Design review of a minibinder against an antirepressor C-terminal domain protein

The target's only cysteine lies on a β-strand in the middle of the binding site, among a mix of hydrophobic and charged side chains. The target is an antirepressor protein C-terminal domain-containing protein from Gammaproteobacteria, and the sequence used may be a single domain of it.

Target sequence: MGDSIPITLQSRETIPIDGSLVAQALGMDSATFRRLLDQGRIKTLCERGTDEDEGMFRISFYHNAARVRLIVDQQGVSRQPMEIRPNNA

Starting binder, 69 residues: SPLRFMLEESIAGEASPGTVAIQFVRRLSREEILEYIREDAKEVSEEMRSFVEELIREYEEYFEELRRQ

Computed backbone of the complex, before any changes:
């Protein structure tokens, strides 16, 4: 038993995120957001909640110096506003 | 503040117009989390580097706290 034992096919969880809301928070239109996401120019980091946050997920989108962070359930529904850290404007 | 979220390997992409699908692939060990973030950081712009370094610091501090317990 080691730290690298893979979780084979048991964690195929998919969370839908409203891309237009993320795009707006990043200050771009949806078409631009889609293009940049396809090009790998928008970095995404995805974290699973633990303890009192179990069942929730923290999804972060980065572009240039901006970060948009969402806390959502399995259906992509958030009960709190997106956390937006804009470029140093 | 202490982390209540743990990084996992995931795939992100547009599933349909306007919808980004996040698919979680597997859990990562403590060492793998730091390695994953550092490898990802090699491909980020200068502007994003400060966020990546902040994230690394948060995980390192969290893991150090756990080691003391």
């Amino acid at each position: 038993m080691g730290d690298s034992i893979p979780i084979t096919l048991q964690s195929r969880e998919t969370i839908p995120i409203d891309g237009s809301l993320v795009a707006q928070a990043l200050g771009m239109d949806s078409a631009t957001f889609r293009r940049l996401l396809d090009q790998g120019r928008i970095k995404t980091l995805c974290e699973r909640g633990t303890d009192e946050d179990e069942g929730m997920f923290r999804i972060s989108f980065y572009h240039n110096a901006a970060r948009v962070r969402l806390i959502v359930d399995q259906q992509g529904v958030s009960r709190q506003p997106m956390e937006i850290r804009p470029n140093n404007a | 503040s202490p982390l209540r979220f743990m990084l996992e390997e995931s795939i992100a992409g547009e599933a349909s117009p306007g919808t980004v699908a996040i698919q979680f692939v597997r859990r990562l060990s403590r060492e793998e989390i730091l390695e994953y973030i550092r490898e990802d950081a090699k491909e980020v712009s200068e502007e994003m580097r400060s966020f990546v370094e902040e994230l690394i610091r948060e995980y390192e501090e969290y893991f150090e706290e756990l080691r003391r317990q």

The effect of each swap is inferred from a prediction of the interface, so structures and outcomes alike are computed, not measured.

In the starting model, the binder's first strand and its flanking loops pair with the target backbone from that cysteine, Cys46, to Thr50. The third strand pairs with target Glu13 to Ile17, and the second helix lies across target Tyr62 to Arg67. Each candidate is made from and compared with the current lead, which at first is the starting binder.

1. E32H/E47N is predicted to be severely damaging. Binder Glu32, in the first helix, has no lasting contact with the target, while binder Glu47, in the second, rests on target Asn64 and Ala65. The candidate cannot be placed reliably on the target. Location makes E47N the likelier cause, but the swaps are not separated, and either might disturb the binder's own fold.

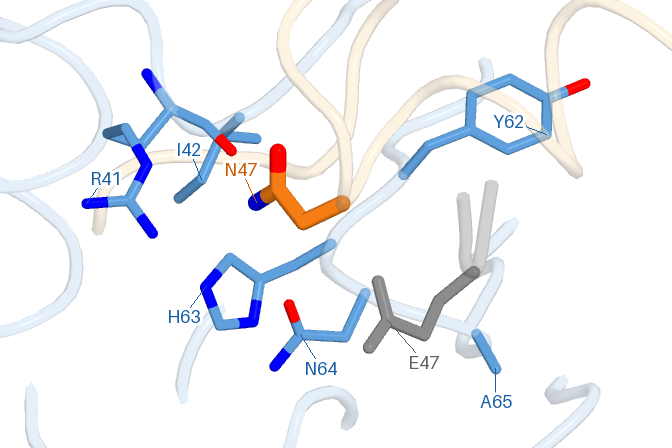
E47N overlaid on the earlier pose, with the old side chain in gray, the new one in orange, and target residues including Tyr62, Asn64 and Ala65 in blue. In every panel, a dashed line is a polar contact in that particular model; the discussion ignores those that don't recur across predictions.

2. With F5S/L7F, predicted affinity decreases sharply. Both positions are on the binder's first strand, where Phe5 covers a broad patch including target Gly49, Met56, Arg58 and Ile71, and Leu7 touches target Leu45 and Glu47. No dependable complex emerges after the swaps. Serine would leave most of that patch bare and phenylalanine may crowd position 7, though their shares of the loss are unknown.

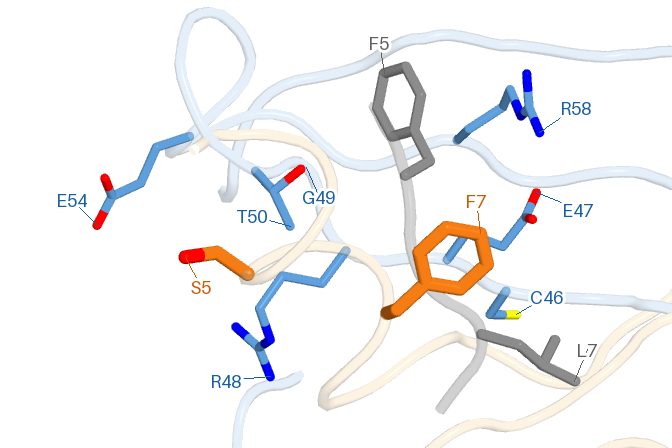
F5S/L7F overlaid on the earlier pose, beside target Glu47, Gly49 and Arg58.

3. D40F is computed to be strongly favorable. Asp40, in the binder's first helix, only grazes target Lys43 and Leu45, whereas Phe40 settles against both and also reaches target Thr44 and Tyr62. A ring probably suits this surface because leucine, tyrosine and the stem of lysine offer nonpolar area that a short carboxylate cannot use. Nearby, binder Val44 gains contact with target Tyr62 as binder Phe51 loses it. This candidate becomes the current lead.

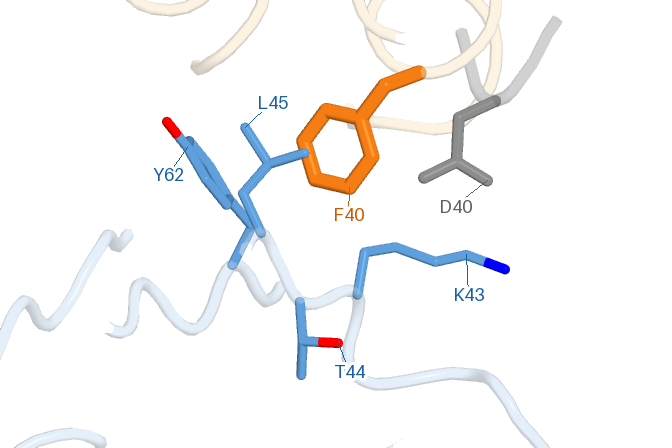
D40F with target Lys43, Thr44, Leu45 and Tyr62.

4. The modelled interface deteriorates greatly with F24L. Phe24, on the binder's third strand, makes a backbone hydrogen bond to target Glu13 and sets its ring among target Ile15, Cys46, Glu47 and Phe57. With leucine, the binder's position becomes uncertain. In this particular background, the ring may help by bridging the two target strands that the binder pairs with.

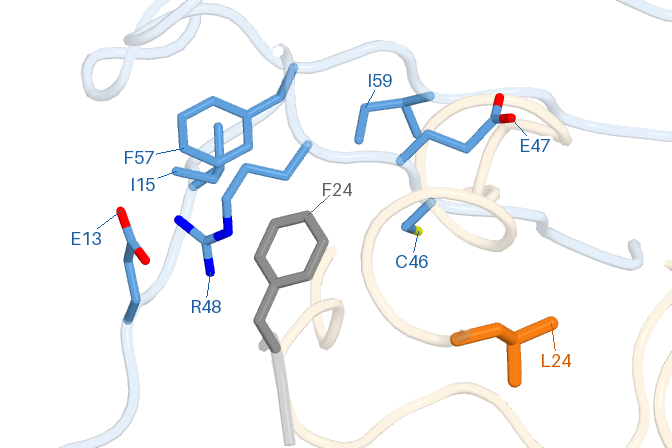
F24L overlaid on the earlier pose, among target Glu13, Ile15, Cys46 and Phe57.

5. R4Y/V20A is disfavored by the calculation. In the loop before the binder's first strand, Tyr4 keeps the backbone bonds to target Thr50 but gives up arginine's salt bridges to target Glu52 and Asp53. On the third strand, Ala20 still pairs with target Ile17 but falls short of target Phe33 and Leu37, which valine touches. Lost charge pairing, lost hydrophobic packing or both could be responsible.

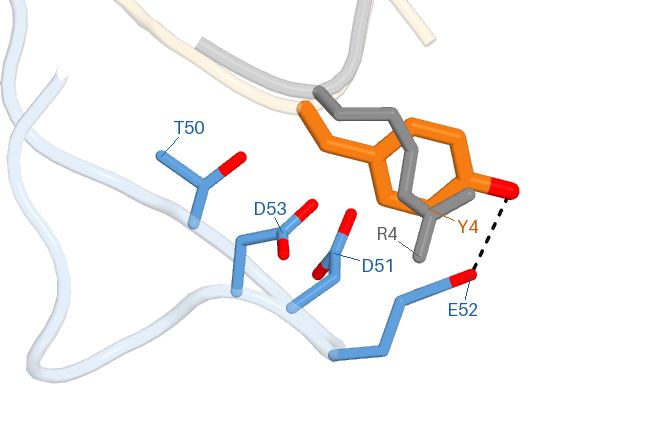
R4Y with target Thr50, Asp51, Glu52 and Asp53.

6. I22D is predicted to be highly damaging. Ile22, midway along the binder's third strand, pairs with the backbone of target Ile15 and lies against target Cys46 and Ile59. Aspartate holds no consistent contact, the binder shifts, and its Glu14 loses a salt bridge to target Arg34. The cost of burying a charge in this nonpolar spot probably contributes.

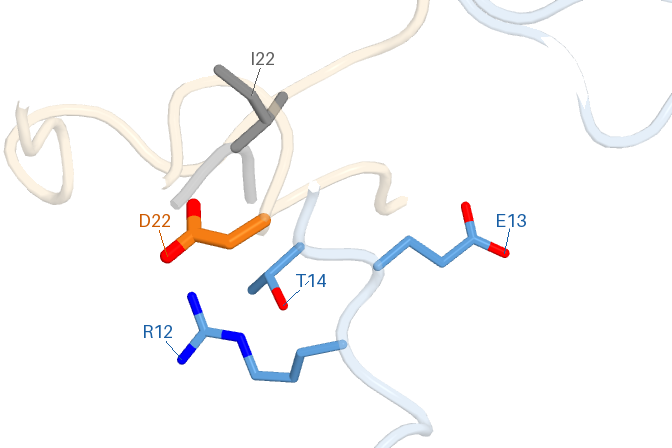
I22D with the old binder overlaid on the new pose, near target Arg12, Glu13 and Thr14.

7. For R4K/M48R, predicted affinity decreases steeply. Binder Lys4 preserves most of arginine's contacts, losing the salt bridge to target Asp53. In the second helix, Met48 lies across target Tyr62, Ala65, Ala66 and Arg67, but its replacement touches only Ala65. A positive charge may be unwelcome so near target Arg67, although this pair of swaps cannot assign the blame.

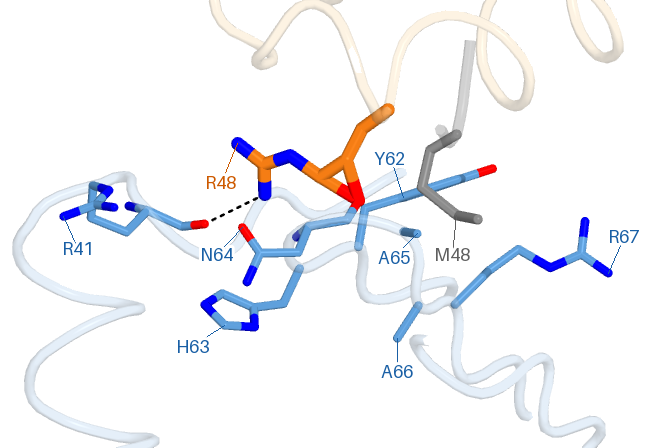
M48R with target Tyr62, Ala65, Ala66 and Arg67.

8. E8W/M48E is computed to be unfavorable. In the loop after the binder's first strand, Trp8 retains the backbone bond to target Cys46 and still leans on target Arg48, but cannot form glutamate's salt bridge with it. Binder Glu48 trades methionine's packing for contact with target Asn64 and hydrogen bonds to the backbone of His63 and Asn64. These bonds, and a new salt bridge from binder Glu54 to target Arg85, apparently do not repay the losses.

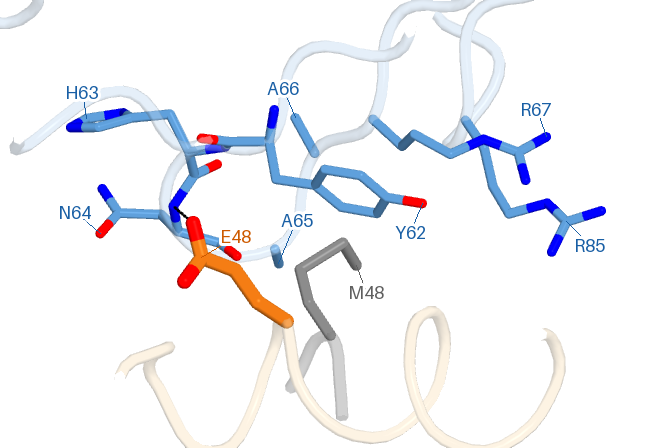
M48E with target Tyr62, His63, Asn64 and Arg67.

9. G18W is heavily disfavored by the calculation. Binder Gly18 sits in the loop leading into the third strand and makes a backbone hydrogen bond with target Gly19. The tryptophan version yields no trustworthy arrangement of the two chains. Glycine permits tight turns and close backbone approach, and a large side chain plausibly interferes with one or both.

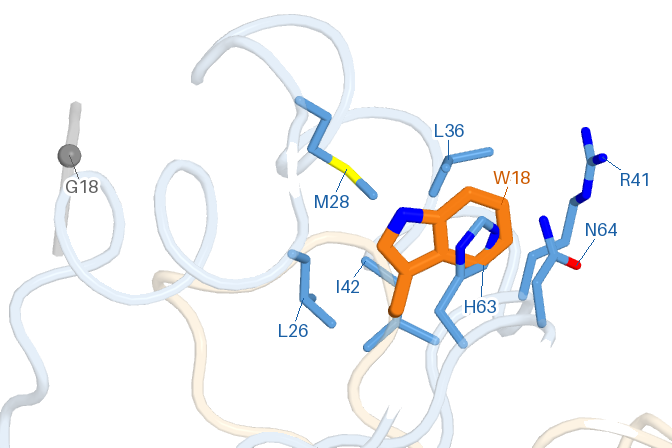
G18W overlaid on the earlier pose, with target Leu26, Met28, Leu36 and Arg41.

10. With I22L, the modelled interface deteriorates severely. The binder adopts a different pose, in which Leu22 merely brushes target Cys46 and lacks isoleucine's contacts with target Ile15 and Ile59. Leucine matches isoleucine in size and is similarly nonpolar, so hydrophobicity alone seems insufficient. Together with candidate 6, this suggests a need for isoleucine's β-branched shape, which also suits a strand.

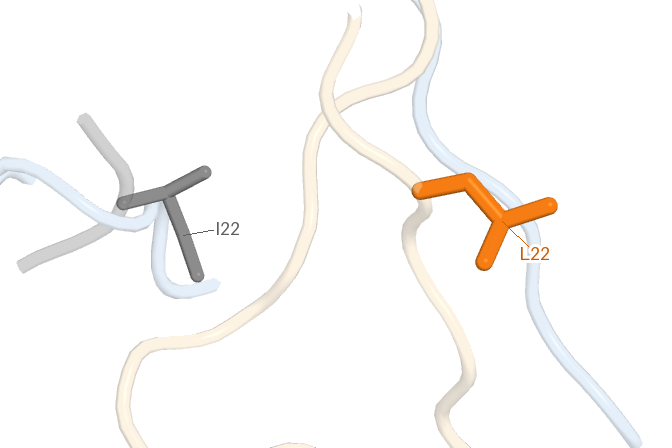
I22L with the old binder overlaid on the new pose and no target residue in drawing range.

11. R4H/F5R is computed to be very unfavorable. The binder sits differently, and neither new residue keeps a regular target partner, so the bonds from position 4 to target Thr50, Glu52 and Asp53 disappear along with the packing of binder Phe5. Arginine at position 5 would bring a like charge toward target Arg58, a possible cause that cannot be separated from the change at position 4.

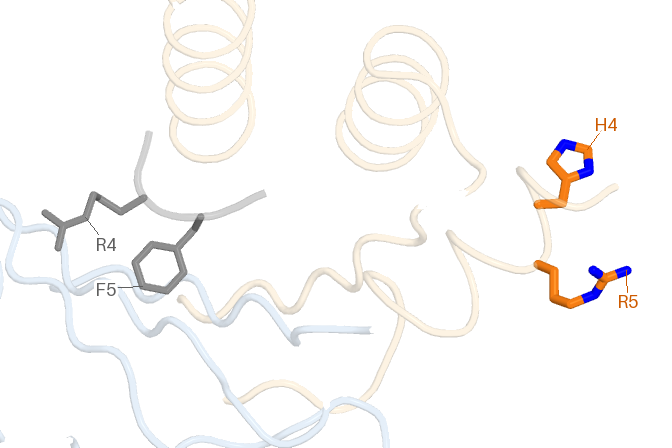
R4H/F5R with the old binder overlaid on the new pose and no target residue near enough to draw.

12. F5W/F24L brings a large decrease in predicted affinity. The swaps replace the binder rings that lie over target Gly49 and beside target Cys46, and the resulting complex is too uncertain for new contacts to be read. F24L alone has a similar effect in candidate 4, so this says little about tryptophan at position 5.

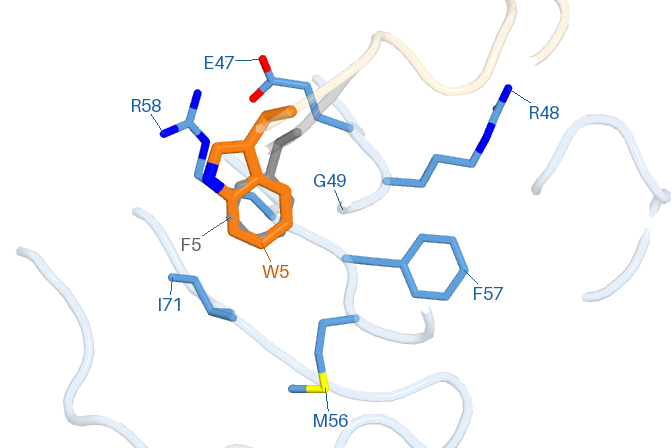
F5W with target Gly49, Met56, Arg58 and Ile71.

13. V20W is predicted to be strongly damaging. Binder Val20 fits against Phe33 and Leu37 on a target helix while its backbone pairs with target Ile17. With tryptophan, the calculation finds no convincing placement for the binder. The indole is probably too large to fit there while the strands stay paired.

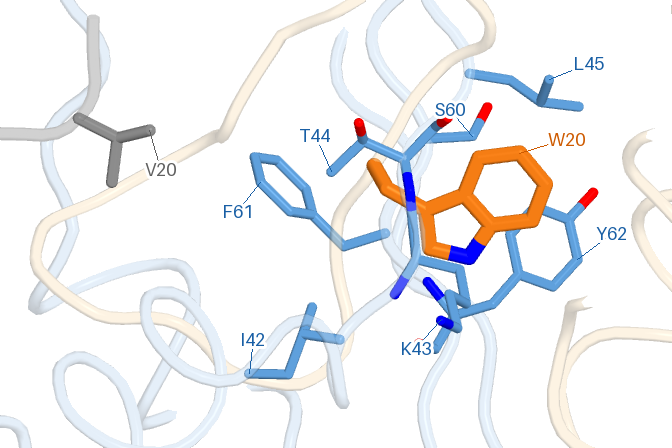
V20W overlaid on the earlier pose, with target Ile42, Thr44, Phe61 and Tyr62.

14. The modelled interface deteriorates with M48W. Binder Trp48 keeps methionine's partners, adds target Arg85, and hydrogen-bonds to the backbone of target Asn64 and Ala65. Elsewhere, binder Ala12, Gln23 and Val52 lose touch with target Thr44, Thr14 and Tyr62, respectively. The local contacts do not explain the decline, though flexible methionine may fit this surface more easily than a rigid ring.

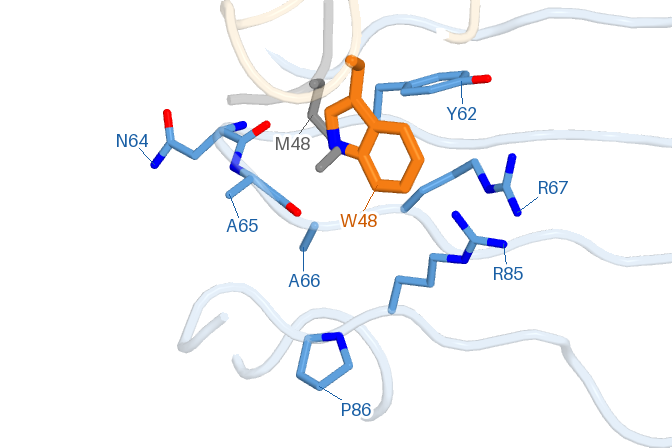
M48W with target Tyr62, Asn64, Ala65 and Arg85.

15. F5Y/I11H is predicted to be tolerated, with essentially no change. Binder Tyr5 covers nearly the same patch as phenylalanine, missing only target Arg48. Position 11, on the binder's second strand, has no persistent target contact as either isoleucine or histidine. Keeping a six-membered aromatic ring at position 5 appears to preserve the fit, but neither swap is carried forward.

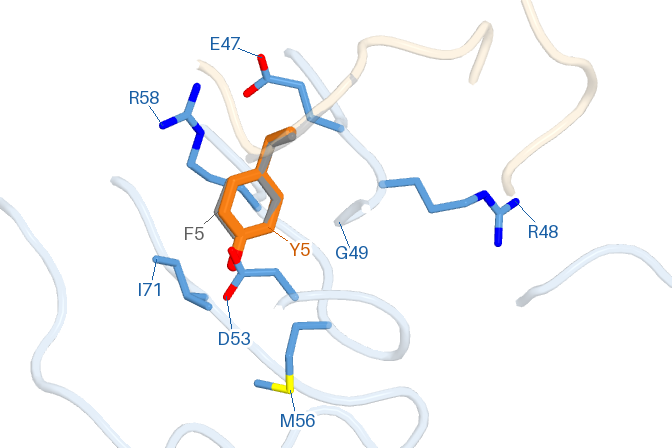
F5Y with target Gly49, Asp53, Met56, Arg58 and Ile71.

16. V20L leaves predicted affinity about the same. Binder Leu20 retains valine's backbone bond and its contacts with target Phe33 and Leu37, and adds packing against target Ile17 and Phe61. Binder Ile22 meanwhile loses target Ile59, one of several losses that may offset the gain. The pocket seems to have room for a slightly larger aliphatic group, and the current lead keeps valine.

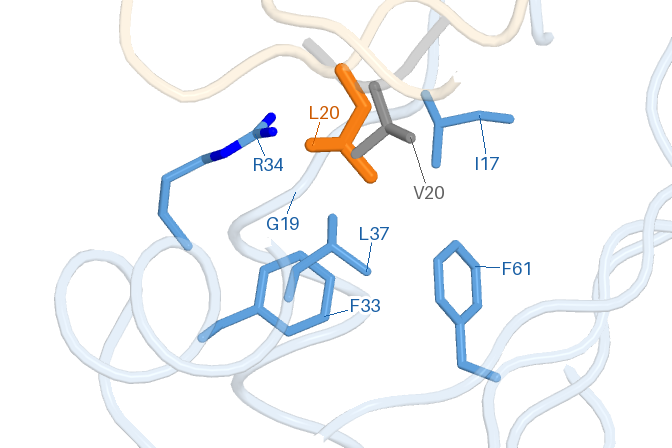
V20L with target Ile17, Phe33, Leu37 and Phe61.

17. The calculation disfavors R4G/F5H. Binder Gly4 maintains the backbone bonds to target Thr50 but has no side chain to offer target Glu52 and Asp53. Binder His5 stays over target Gly49 and Arg58, yet no longer reaches Asp53, Met56, Phe57 or Ile71 in that patch. Either the missing salt bridges or the smaller, more polar ring could account for the result.

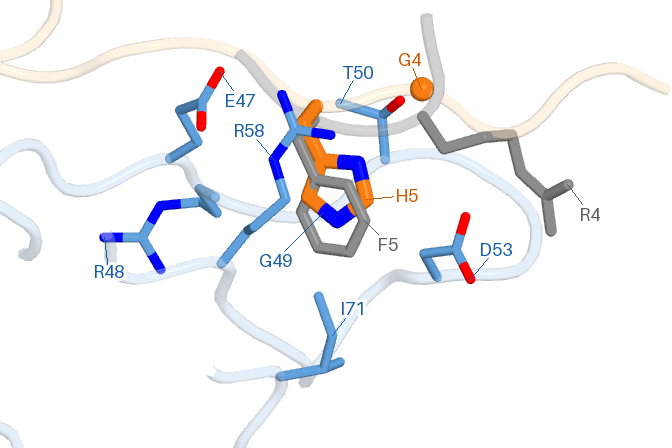
R4G/F5H with target Gly49, Thr50, Asp53, Arg58 and Ile71.

18. F24L/F51D is predicted to be advantageous. Binder Leu24 keeps the backbone bond to target Glu13 and touches target Glu13, Cys46 and Phe57, but loses Ile15 and Glu47. In the second helix, Phe51 touches only target Arg85, whereas Asp51 forms salt bridges with target Arg67 and Arg85 and a hydrogen bond to target Tyr62. This design differs from candidate 4 only by F51D, so that swap more than compensates for the leucine, probably through charge pairing. Both swaps enter the current lead.

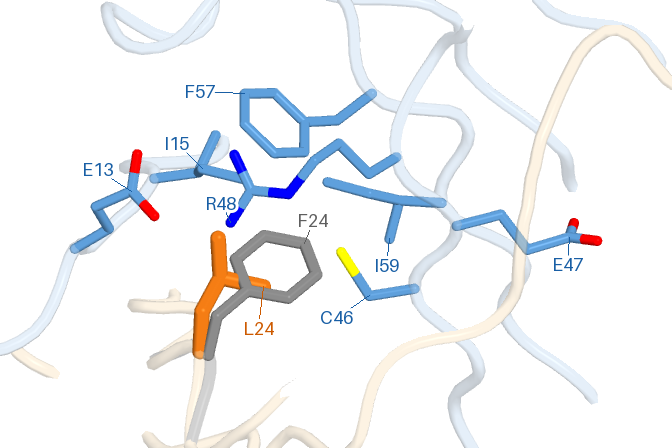
F24L with target Glu13, Ile15, Cys46 and Phe57.

19. L3I/R27K is computed to be roughly neutral. Both positions are in binder loops. Ile3 loses leucine's backbone hydrogen bond to target Thr50, and Lys27 stops resting on target Arg48 while remaining near its like charge. Binder Arg4 regains a salt bridge to target Glu52, which may help balance these losses. The swaps are not kept.

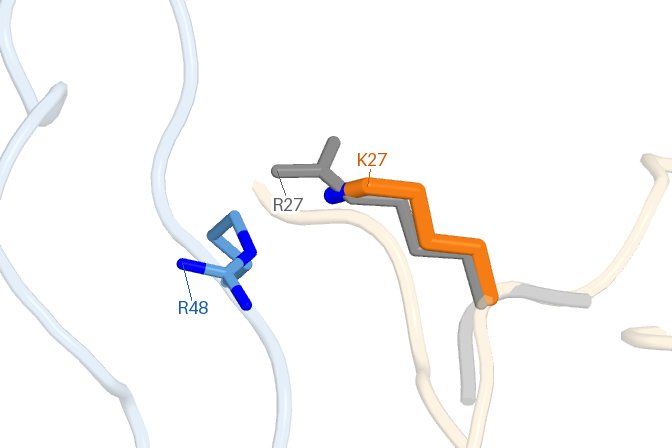
R27K with target Arg48.

The best design overall is candidate 18, which carries F24L/D40F/F51D relative to the start. Its interface is confidently modelled, and its predicted affinity is far higher than that of the starting binder.

Final sequence: SPLRFMLEESIAGEASPGTVAIQLVRRLSREEILEYIREFAKEVSEEMRSDVEELIREYEEYFEELRRQ

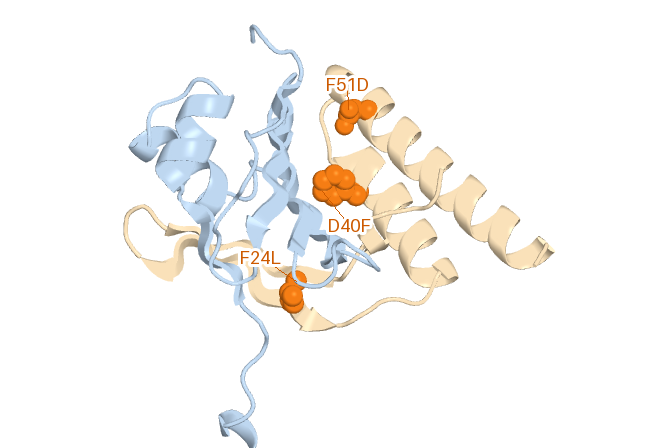
The whole final complex, with the target in pale blue, the binder in pale orange and the side chains changed by F24L/D40F/F51D as orange spheres.

The predictions favor a binder that pairs its backbone with both target strands, around Ile15 and Cys46, and supports that pairing with closely fitted side chains. On the binder, this means isoleucine at 22, valine or leucine at 20, glycine at 18, and phenylalanine or tyrosine at 5. Binder Arg4 and Glu8 complement target Asp53 and Arg48, although no single swap establishes their value.

On the binder's helices, the predictions favor phenylalanine at 40 against target Leu45 and Tyr62, methionine at 48, and aspartate at 51 facing target Arg67 and Arg85. Binder Leu24 is acceptable only alongside Asp51 in these candidates, and Phe24 with Asp51 is untested.

The calculations argue against tryptophan at binder positions 18, 20 and 48, and against aspartate or even leucine at 22. With less certainty, because the evidence comes from paired swaps, they also disfavor serine, histidine or arginine at 5 and a charged side chain at 48.